The binder covers a surface of FpoO, a subunit of the F420H2 dehydrogenase from an unclassified member of Candidatus Methanoperedenaceae, that has two parts. One is formed by short strands and loops near the start of the target chain, the other by a charge-rich helix near its end.

Target sequence: MADCDLCGVGRPTLCPVKVHDPRVKTQYPAGTWRNLSEECLNSCYEANVSKIPSDAKKCDLCGTRDEAMYKVDVSVPTFGEPYSRAETRAICESCLAACEESYNRRQAEKEEGHHH

The starting design is a helical minibinder of 93 residues: DLEFYLAYFSDKEVKEAIKELRKKYDVETIEAILSNGYFYMQQAKKDPKEGLEMVENYVALFSDKPPEVKKLYELILERIKEMVKEEERRLAQ

The two are predicted to dock like this:
Amino acid sequence: MADCDLCGVGRPTLCPVKVHDPRVKTQYPAGTWRNLSEECLNSCYEANVSKIPSDAKKCDLCGTRDEAMYKVDVSVPTFGEPYSRAETRAICESCLAACEESYNRRQAEKEEGHHH
Amino acid sequence: DLEFYLAYFSDKEVKEAIKELRKKYDVETIEAILSNGYFYMQQAKKDPKEGLEMVENYVALFSDKPPEVKKLYELILERIKEMVKEEERRLAQ
């Protein structure tokens, strides 16, 4: 199992999202990969629709400081009741668009796999 | 749909790797693992180099992955590497 880059929860599979990390853009001008749980990818997709602003200065996915940030709620488990806790991440507009692309690719492949 | 993915992954070595997974994981987990492998194969069919990047990213980030999952993805990785080589030969013509 590997950990989601947004909520830190271990999952048996992760969904790749290509982002542009300003610290390595010279080495990787086409972008670099982040890995999201299906739950966090869905949350990013929904956040890209609602676009609720965040006051945070840095994107929690690519690390940029040069874009508007939007709130994305993620769920992490807790030891006691209620057994989970909402935590808020800040994701830039470019990374939300990348999440939409990844989400759409995933949905298209799920549809293809169900045709049989 | 687990049965679809089991039929898709028909190669003998891949079937053996899946048998090892079935000894340790429940049906839902196995379906998630195989559906993800199917996703990588479909991305590599569309763009072999991008598919290779995705699978290499997956494998590189799992420092403590279970050996049976690692084996399955190593087989997928080798197949995608061959797809990249075929594409490079085609483009070099």

Nothing here was measured at the bench; all structures and effects on binding are a model's predictions. Each mutant is made from the best design so far, called the baseline, and compared with it. Edits always refer to binder residues.

What does Phe62Trp/Pro66Asp do? Phe62, on binder helix 4, only grazes target Ala2, and Pro66, in the following loop, grazes target Met1.

The pair is predicted to boost binding greatly and becomes the baseline. Trp62 lies against target Met1, Ala2 and Pro12, while Asp66 still only brushes Met1. Binder Tyr58 shifts its hydrogen bond from the backbone of target Pro12 to that of Leu14. The broader ring probably fills space that phenylalanine left open, though neither edit is tested alone.

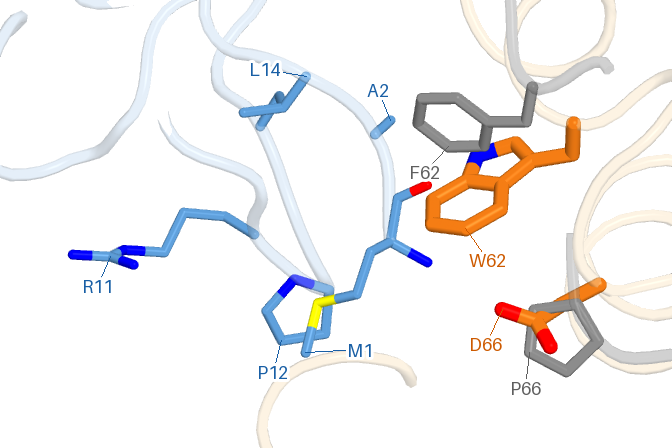
Phe62Trp/Pro66Asp near target Met1, Ala2 and Pro12, with old side chains gray, new ones orange and target residues blue. Only one of the repeated predictions is pictured each time, with dashes for its possible hydrogen bonds; the text follows the consensus of the predictions, so the two can differ.

How does Asn36Tyr/Gln43Lys/Asn57Leu/Lys65Arg fare? On binder helix 3, Asn36 hydrogen-bonds to target Arg106 and Gln43 to target Glu109. Asn57, on helix 4, bonds to target Asn35, and the loop residue Lys65 touches target Ala2.

The calculation strongly disfavors this mutant and finds no reliable placement for it. Replacing several hydrogen-bonding amides at once may be the cause, but no single edit can be blamed.

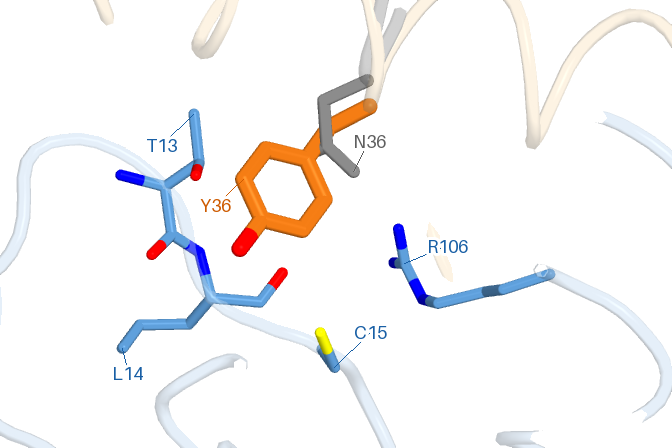
Asn36Tyr, overlaid on the baseline pose, near target Thr13, Leu14 and Arg106.

What comes of Phe39Val/Leu61Phe? Phe39, on helix 3, rests against target Arg105, Arg106 and Glu109. Leu61, on helix 4, sits among target Ala2, Leu14 and Asn35.

The result is a large predicted loss, with no trustworthy model of the complex. Valine may be too short to cover the target helix, phenylalanine may crowd the space at position 61, or both.

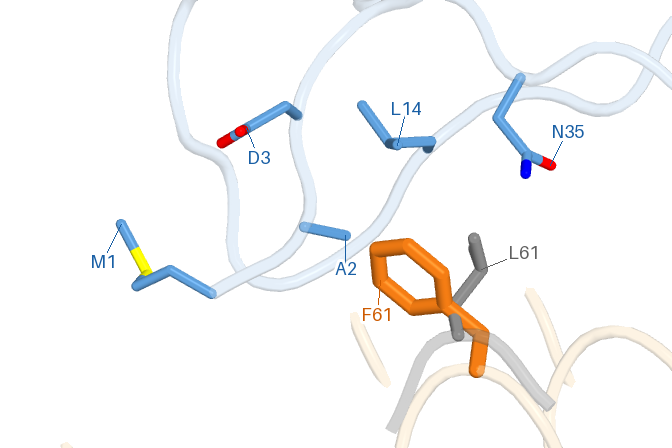
Leu61Phe beside target Ala2, Leu14 and Asn35.

And Phe39Leu/Glu50Gln/Tyr58Phe/Leu61Phe? Phe39 and Leu61 have the contacts just described. On helix 4, Glu50 forms a salt bridge with target Arg105, and Tyr58 touches target Leu14 and hydrogen-bonds to its backbone.

Binding is predicted to diminish sharply, and the binder's position becomes uncertain. Phenylalanine at 58 lacks the hydroxyl needed for the backbone bond, and Leu61Phe is again a suspect, but the effects cannot be separated.

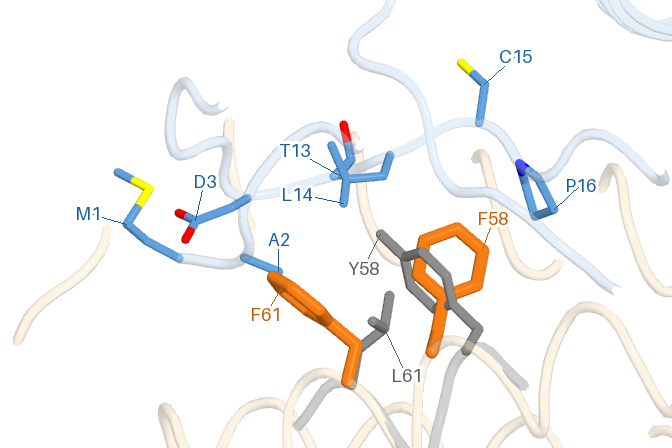
Tyr58Phe/Leu61Phe, overlaid on the baseline pose, near target Ala2, Leu14 and Pro16.

What is the effect of Ser35Glu/Gln43Thr, both on helix 3? Ser35 has no lasting contact with the target, whereas Gln43 touches target Arg105 and hydrogen-bonds to Glu109.

This is a predicted loss, so the baseline stands. Glu35 reaches target Lys110, but Thr43 only skims target Arg105 and makes no bond to Glu109. The shorter side chain at 43 may give up more than the longer one at 35 adds.

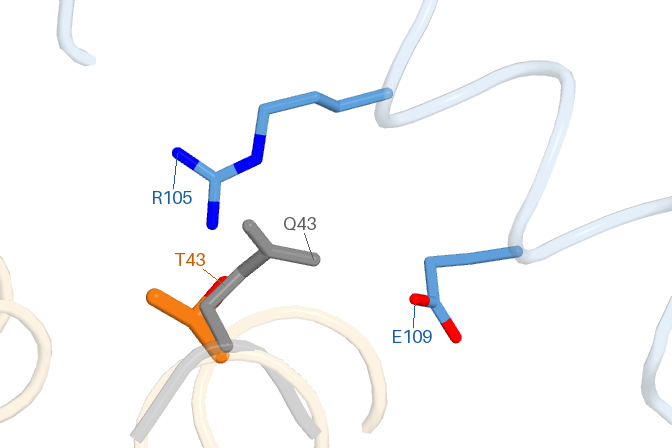
Gln43Thr with target Arg105 and Glu109.

How does the calculation treat Tyr40Phe/Glu50Ile? Tyr40, on helix 3, leans on target Pro16. Glu50 touches target Trp33 as well as pairing with Arg105.

It favors the mutant, and both edits are carried forward. Phe40 keeps the contact with target Pro16, while Ile50 gives up the salt bridge and only grazes target Lys18 and Trp33. The contacts do not explain the gain. One possibility is that fewer polar groups must shed water as the complex forms.

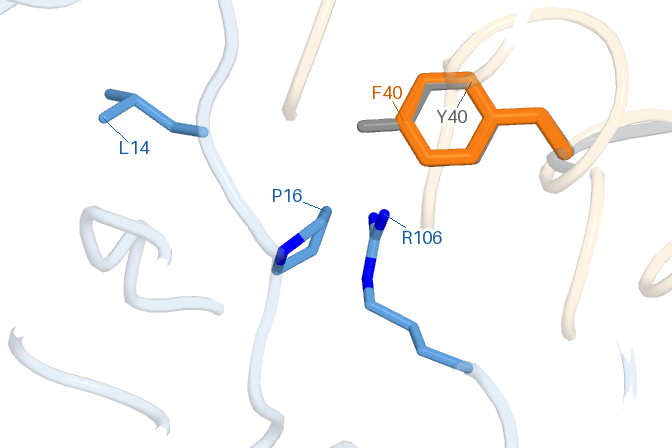
Tyr40Phe near target Leu14, Pro16 and Arg106.

Does the extra methylene of Asn36Gln matter? In the baseline, Asn36 touches target Thr13 and hydrogen-bonds to target Arg106 and the backbone of Leu14.

The edit is predicted to boost binding and joins the baseline. Gln36 has the same partners, so no new contact accounts for the gain. Its longer reach may let the amide bridge the target's loop and helix with less strain.

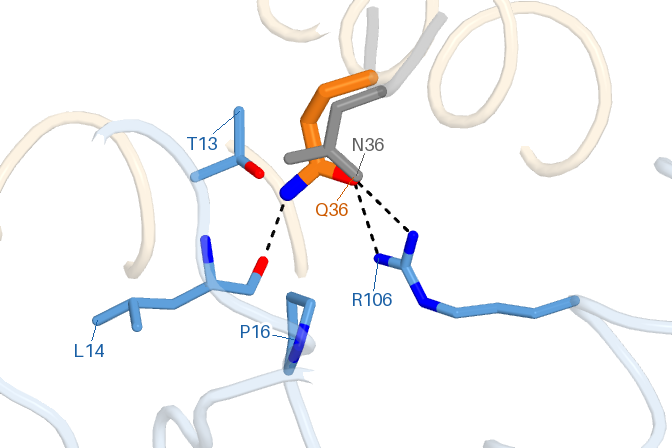
Asn36Gln among target Thr13, Leu14 and Arg106.

What happens with Phe39Val/Met54Glu? Phe39 still lies along the target helix, and Met54, on binder helix 4, nestles against target Pro16 and Trp33.

A large loss is predicted, and no dependable bound arrangement emerges. Burying a carboxylate against these largely nonpolar rings is probably costly, although the small valine at 39 could also contribute.

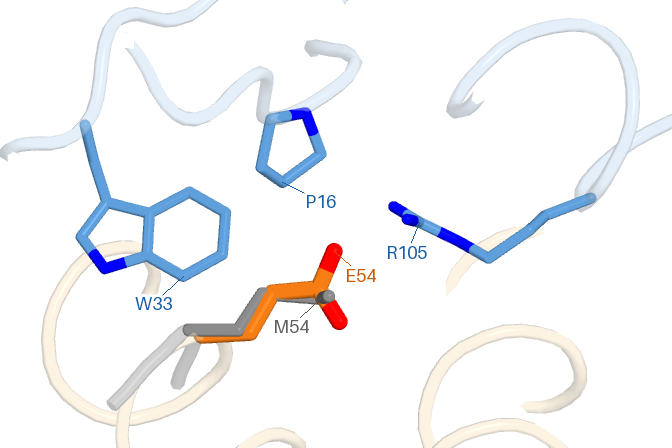
Met54Glu near target Pro16, Trp33 and Arg105.

What about Met54Asp/Tyr73Gln? Met54 covers target Pro16 and Trp33, while Tyr73, on binder helix 5, has only a glancing contact with target Thr13.

This mutant is heavily disfavored by the calculation, which cannot place it with confidence. Aspartate brings a charge and a shorter reach to a nonpolar patch. Losing the Tyr73 ring might also disturb the binder's own fold.

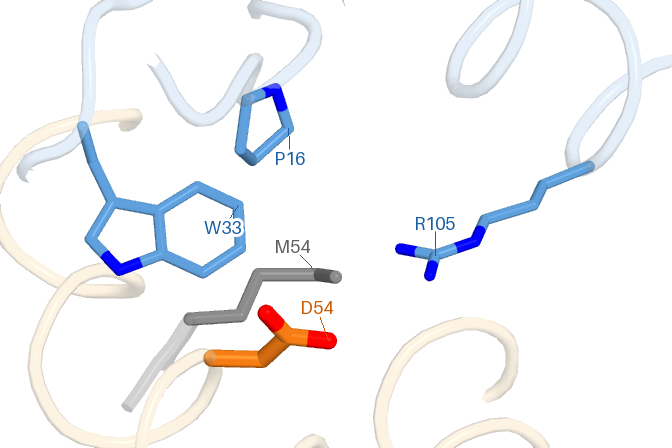
Met54Asp, overlaid on the baseline pose, near target Pro16, Trp33 and Arg105.

Where does Gln36His/Gln43Arg/Lys65Arg/Asp66Glu lead? Gln36 links target Leu14 and Arg106, and Gln43 bonds to target Glu109. In the binder loop, Lys65 touches target Ala2, and Asp66 now hydrogen-bonds to the backbone of target Met1.

It leads to a steep predicted loss, with the binding geometry unresolved. A rigid histidine ring may be unable to reproduce the amide's bridge at 36, though any of the other edits could share the blame.

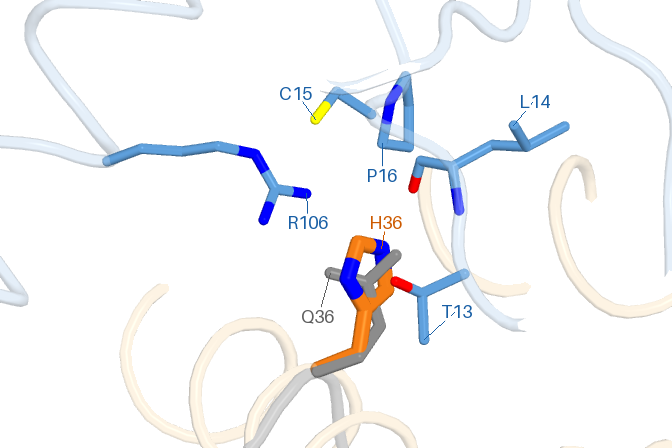
Gln36His, overlaid on the baseline pose, near target Thr13, Leu14 and Arg106.

How does Ser35Glu/Phe39Ile/Gln42Gly/Tyr58Gln compare? Ser35 has no steady partner, Phe39 covers target Arg105, Arg106 and Glu109, and Gln42, also on helix 3, touches target Glu109. Tyr58 bonds to the backbone of target Leu14.

The combination is a predicted gain, and all four edits enter the baseline. Gln58 keeps the backbone bond and adds one to target Asn35. Ile39 lies against target Arg106, Glu109 and Lys110, while Gly42 scarcely reaches Glu109. Binder Glu35 touches target Lys110 but sits near the like charge of target Glu38. Elsewhere, binder Tyr38 gains a bond to the backbone of target Gly113, and binder Gln43 loses its bond to target Glu109. The new bonds and repacking plausibly outweigh the costs, but credit belongs to the set.

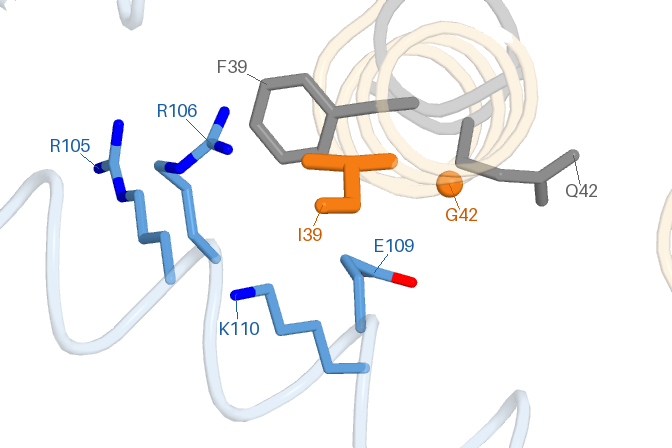
Phe39Ile/Gln42Gly with target Arg105, Arg106, Glu109 and Lys110.

What follows from Tyr38His/Trp62Val? Tyr38, on helix 3, touches target Gly113 and bonds to its backbone. Trp62 spreads over target Met1, Ala2, Pro12 and Thr13.

The pair is predicted to diminish binding and is dropped. His38 only brushes target Glu109 and Gly113, and Val62 hardly reaches target Pro12. Binder Glu35 gains a salt bridge to target Lys110, but binder Lys46 loses one to target Glu112. Thinner packing at both ends of the interface is the likely cost.

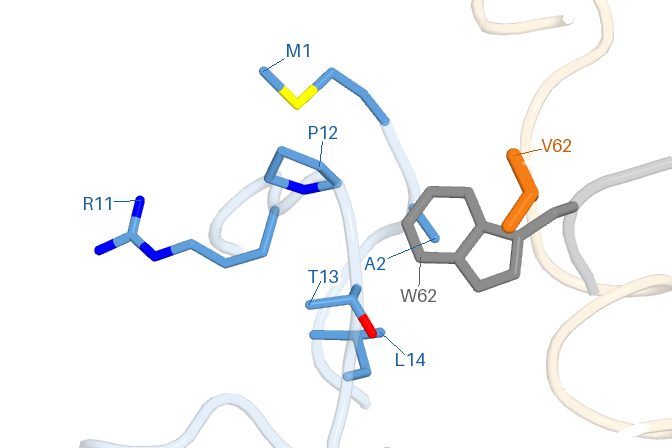
Trp62Val near target Met1, Ala2, Pro12 and Thr13.

What does Leu61Tyr do on its own? Leu61 is still tucked among target Ala2, Leu14 and Asn35.

The calculation disfavors it by a wide margin and yields no convincing complex. Together with the two mutants carrying Leu61Phe, this suggests a space that fits leucine but cannot take an aromatic ring.

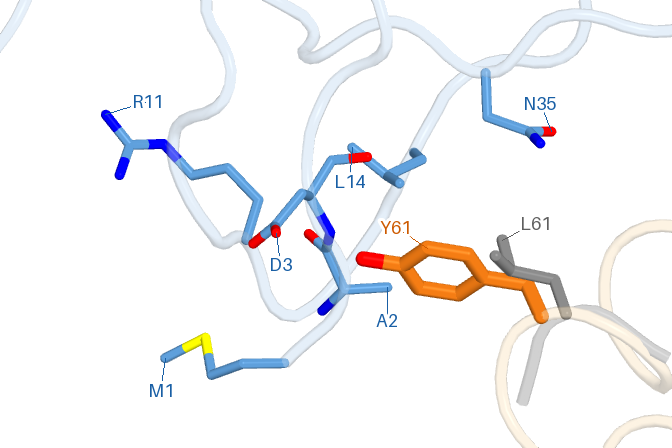
Leu61Tyr, overlaid on the baseline pose, near target Ala2, Leu14 and Asn35.

How is Met54Gln received? The methionine again starts out against target Pro16 and Trp33.

Predicted binding is essentially unchanged, and the baseline keeps Met54. Gln54 touches the same target residues, although binder Glu53 loses contact with target Trp33. A neutral side chain of similar length seems acceptable, so the earlier losses with glutamate and aspartate more likely reflect charge, or the accompanying edits, than polarity itself.

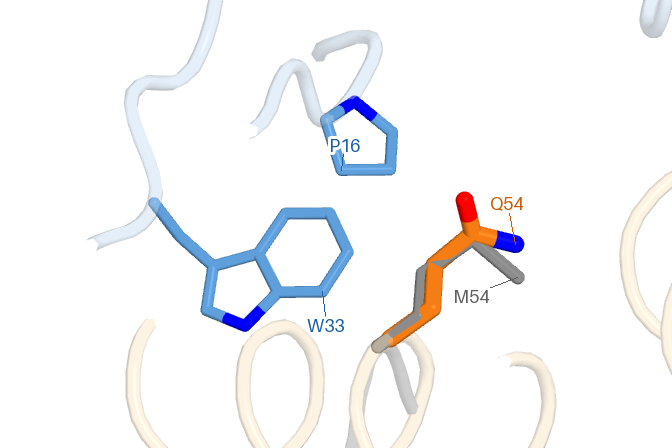
Met54Gln beside target Pro16 and Trp33.

What does Glu35Tyr/Gln58Leu bring? Binder Glu35 touches target Lys110 close to target Glu38, and Gln58 hydrogen-bonds to target Asn35 and the Leu14 backbone.

It brings a large predicted loss and no well-defined pose. Leucine cannot make the hydrogen bonds at 58, which may outweigh any relief from charge repulsion. The bulk of tyrosine at 35 could also interfere.

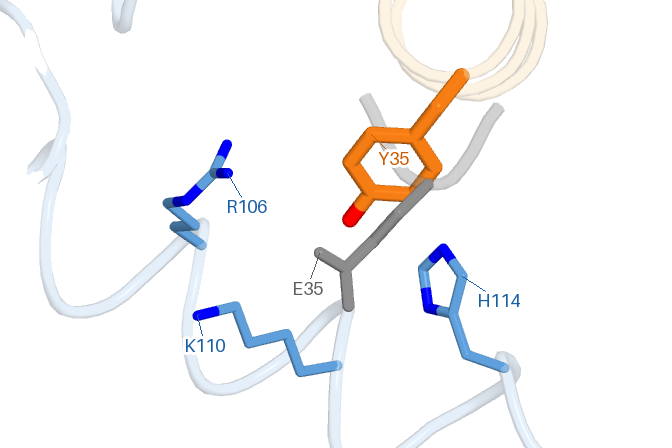
Glu35Tyr near target Arg106, Lys110 and His114.

How does Trp62Ile turn out? The indole of Trp62 covers target Met1, Ala2, Pro12 and Thr13.

This single edit is predicted to diminish binding greatly. The binder is modelled in a different pose, with Ile62 against target Tyr28. Hydrophobicity alone appears insufficient here, and a broad, flat ring probably anchors this end. The contacts do not explain why the earlier mutant with valine suffered less.

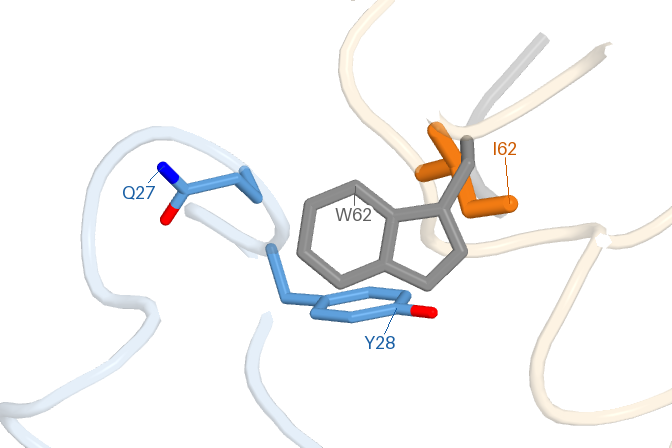
Trp62Ile, with the baseline binder overlaid on the mutant's pose, near target Gln27 and Tyr28.

What results from Phe4Leu/Ile33Val? Phe4, on binder helix 1, rests on target Gly113 and His116. Ile33, on helix 3, touches target Thr13.

The mutant is strongly disfavored by the calculation. Val33 still meets target Thr13, but Leu4 loses target His116 and only skims Gly113. That points toward the missing ring at position 4, though the edits are not tested separately and either could loosen the binder's core.

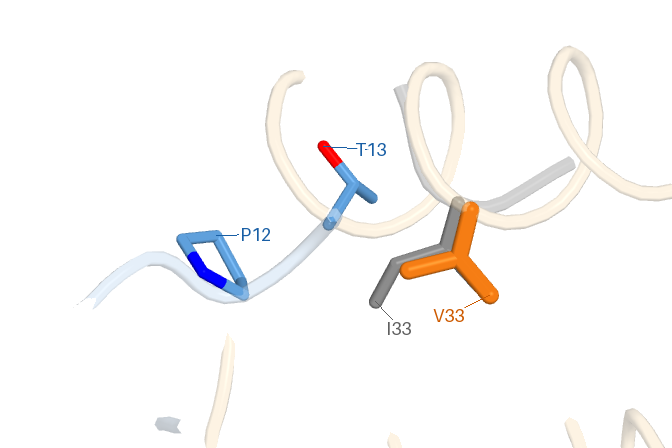
Ile33Val beside target Pro12 and Thr13.

What of Ser10Asp/Glu35Ser/Gly42Gln/Gln58Tyr? Ser10, in a binder loop, has no stable target contact. Glu35 touches target Lys110, Gly42 grazes target Glu109, and Gln58 bonds to target Leu14 and Asn35.

The predicted loss is large. Asp10 remains without a partner, Ser35 hardly reaches target Lys110, and Gln42 meets target Glu109. Tyr58 bonds to target Thr13 and the Leu14 backbone, but not to Asn35. Meanwhile, target Leu14 loses its bond with binder Gln36 and its packing with binder Leu61. The returning ring may displace these neighbors in this setting, but tyrosine served in earlier baselines, so the contacts give only a partial explanation.

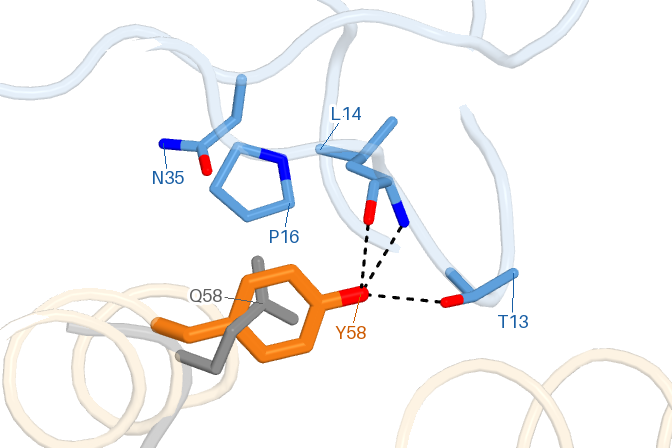
Gln58Tyr among target Thr13, Leu14, Pro16 and Asn35.

The best design overall, strongly favored over the start and with a confidently predicted interface, carries Ser35Glu/Asn36Gln/Phe39Ile/Tyr40Phe/Gln42Gly/Glu50Ile/Tyr58Gln/Phe62Trp/Pro66Asp.

Its sequence is: DLEFYLAYFSDKEVKEAIKELRKKYDVETIEAILEQGYIFMGQAKKDPKIGLEMVENQVALWSDKDPEVKKLYELILERIKEMVKEEERRLAQ

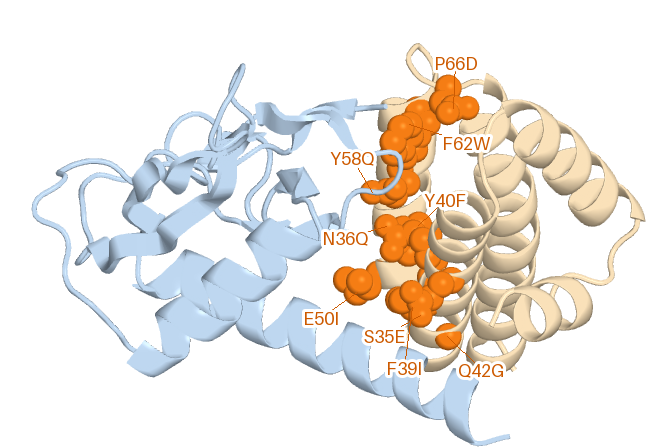
The whole final complex, with the target pale blue, the binder pale orange and side chains that differ from the start as orange spheres.

On the target's strands and loops, the predictions favor closely fitted packing: tryptophan at binder position 62 over target Met1, Ala2 and Pro12, leucine at 61 against target Leu14, phenylalanine at 40 on target Pro16, and methionine or glutamine at 54 against target Pro16 and Trp33. Within that packing they favor hydrogen bonds to the backbone of target Leu14, from a glutamine at 36 that also reaches target Arg106 and a glutamine at 58 that also reaches target Asn35.

Along the target helix, the favored design sets binder Ile39 against the stems of charged side chains, pairs binder Lys46 with target Glu109 and Glu112, and keeps the rings of binder Phe4 and Tyr38 on target Gly113.

The predictions argue most directly against an aromatic ring at binder position 61 and a smaller aliphatic side chain at 62. With less certainty, because the edits came in groups, they also disfavor a negative charge at 54, a ring at 36, valine at 39, loss of the ring at 4, and a side chain at 58 that cannot form hydrogen bonds.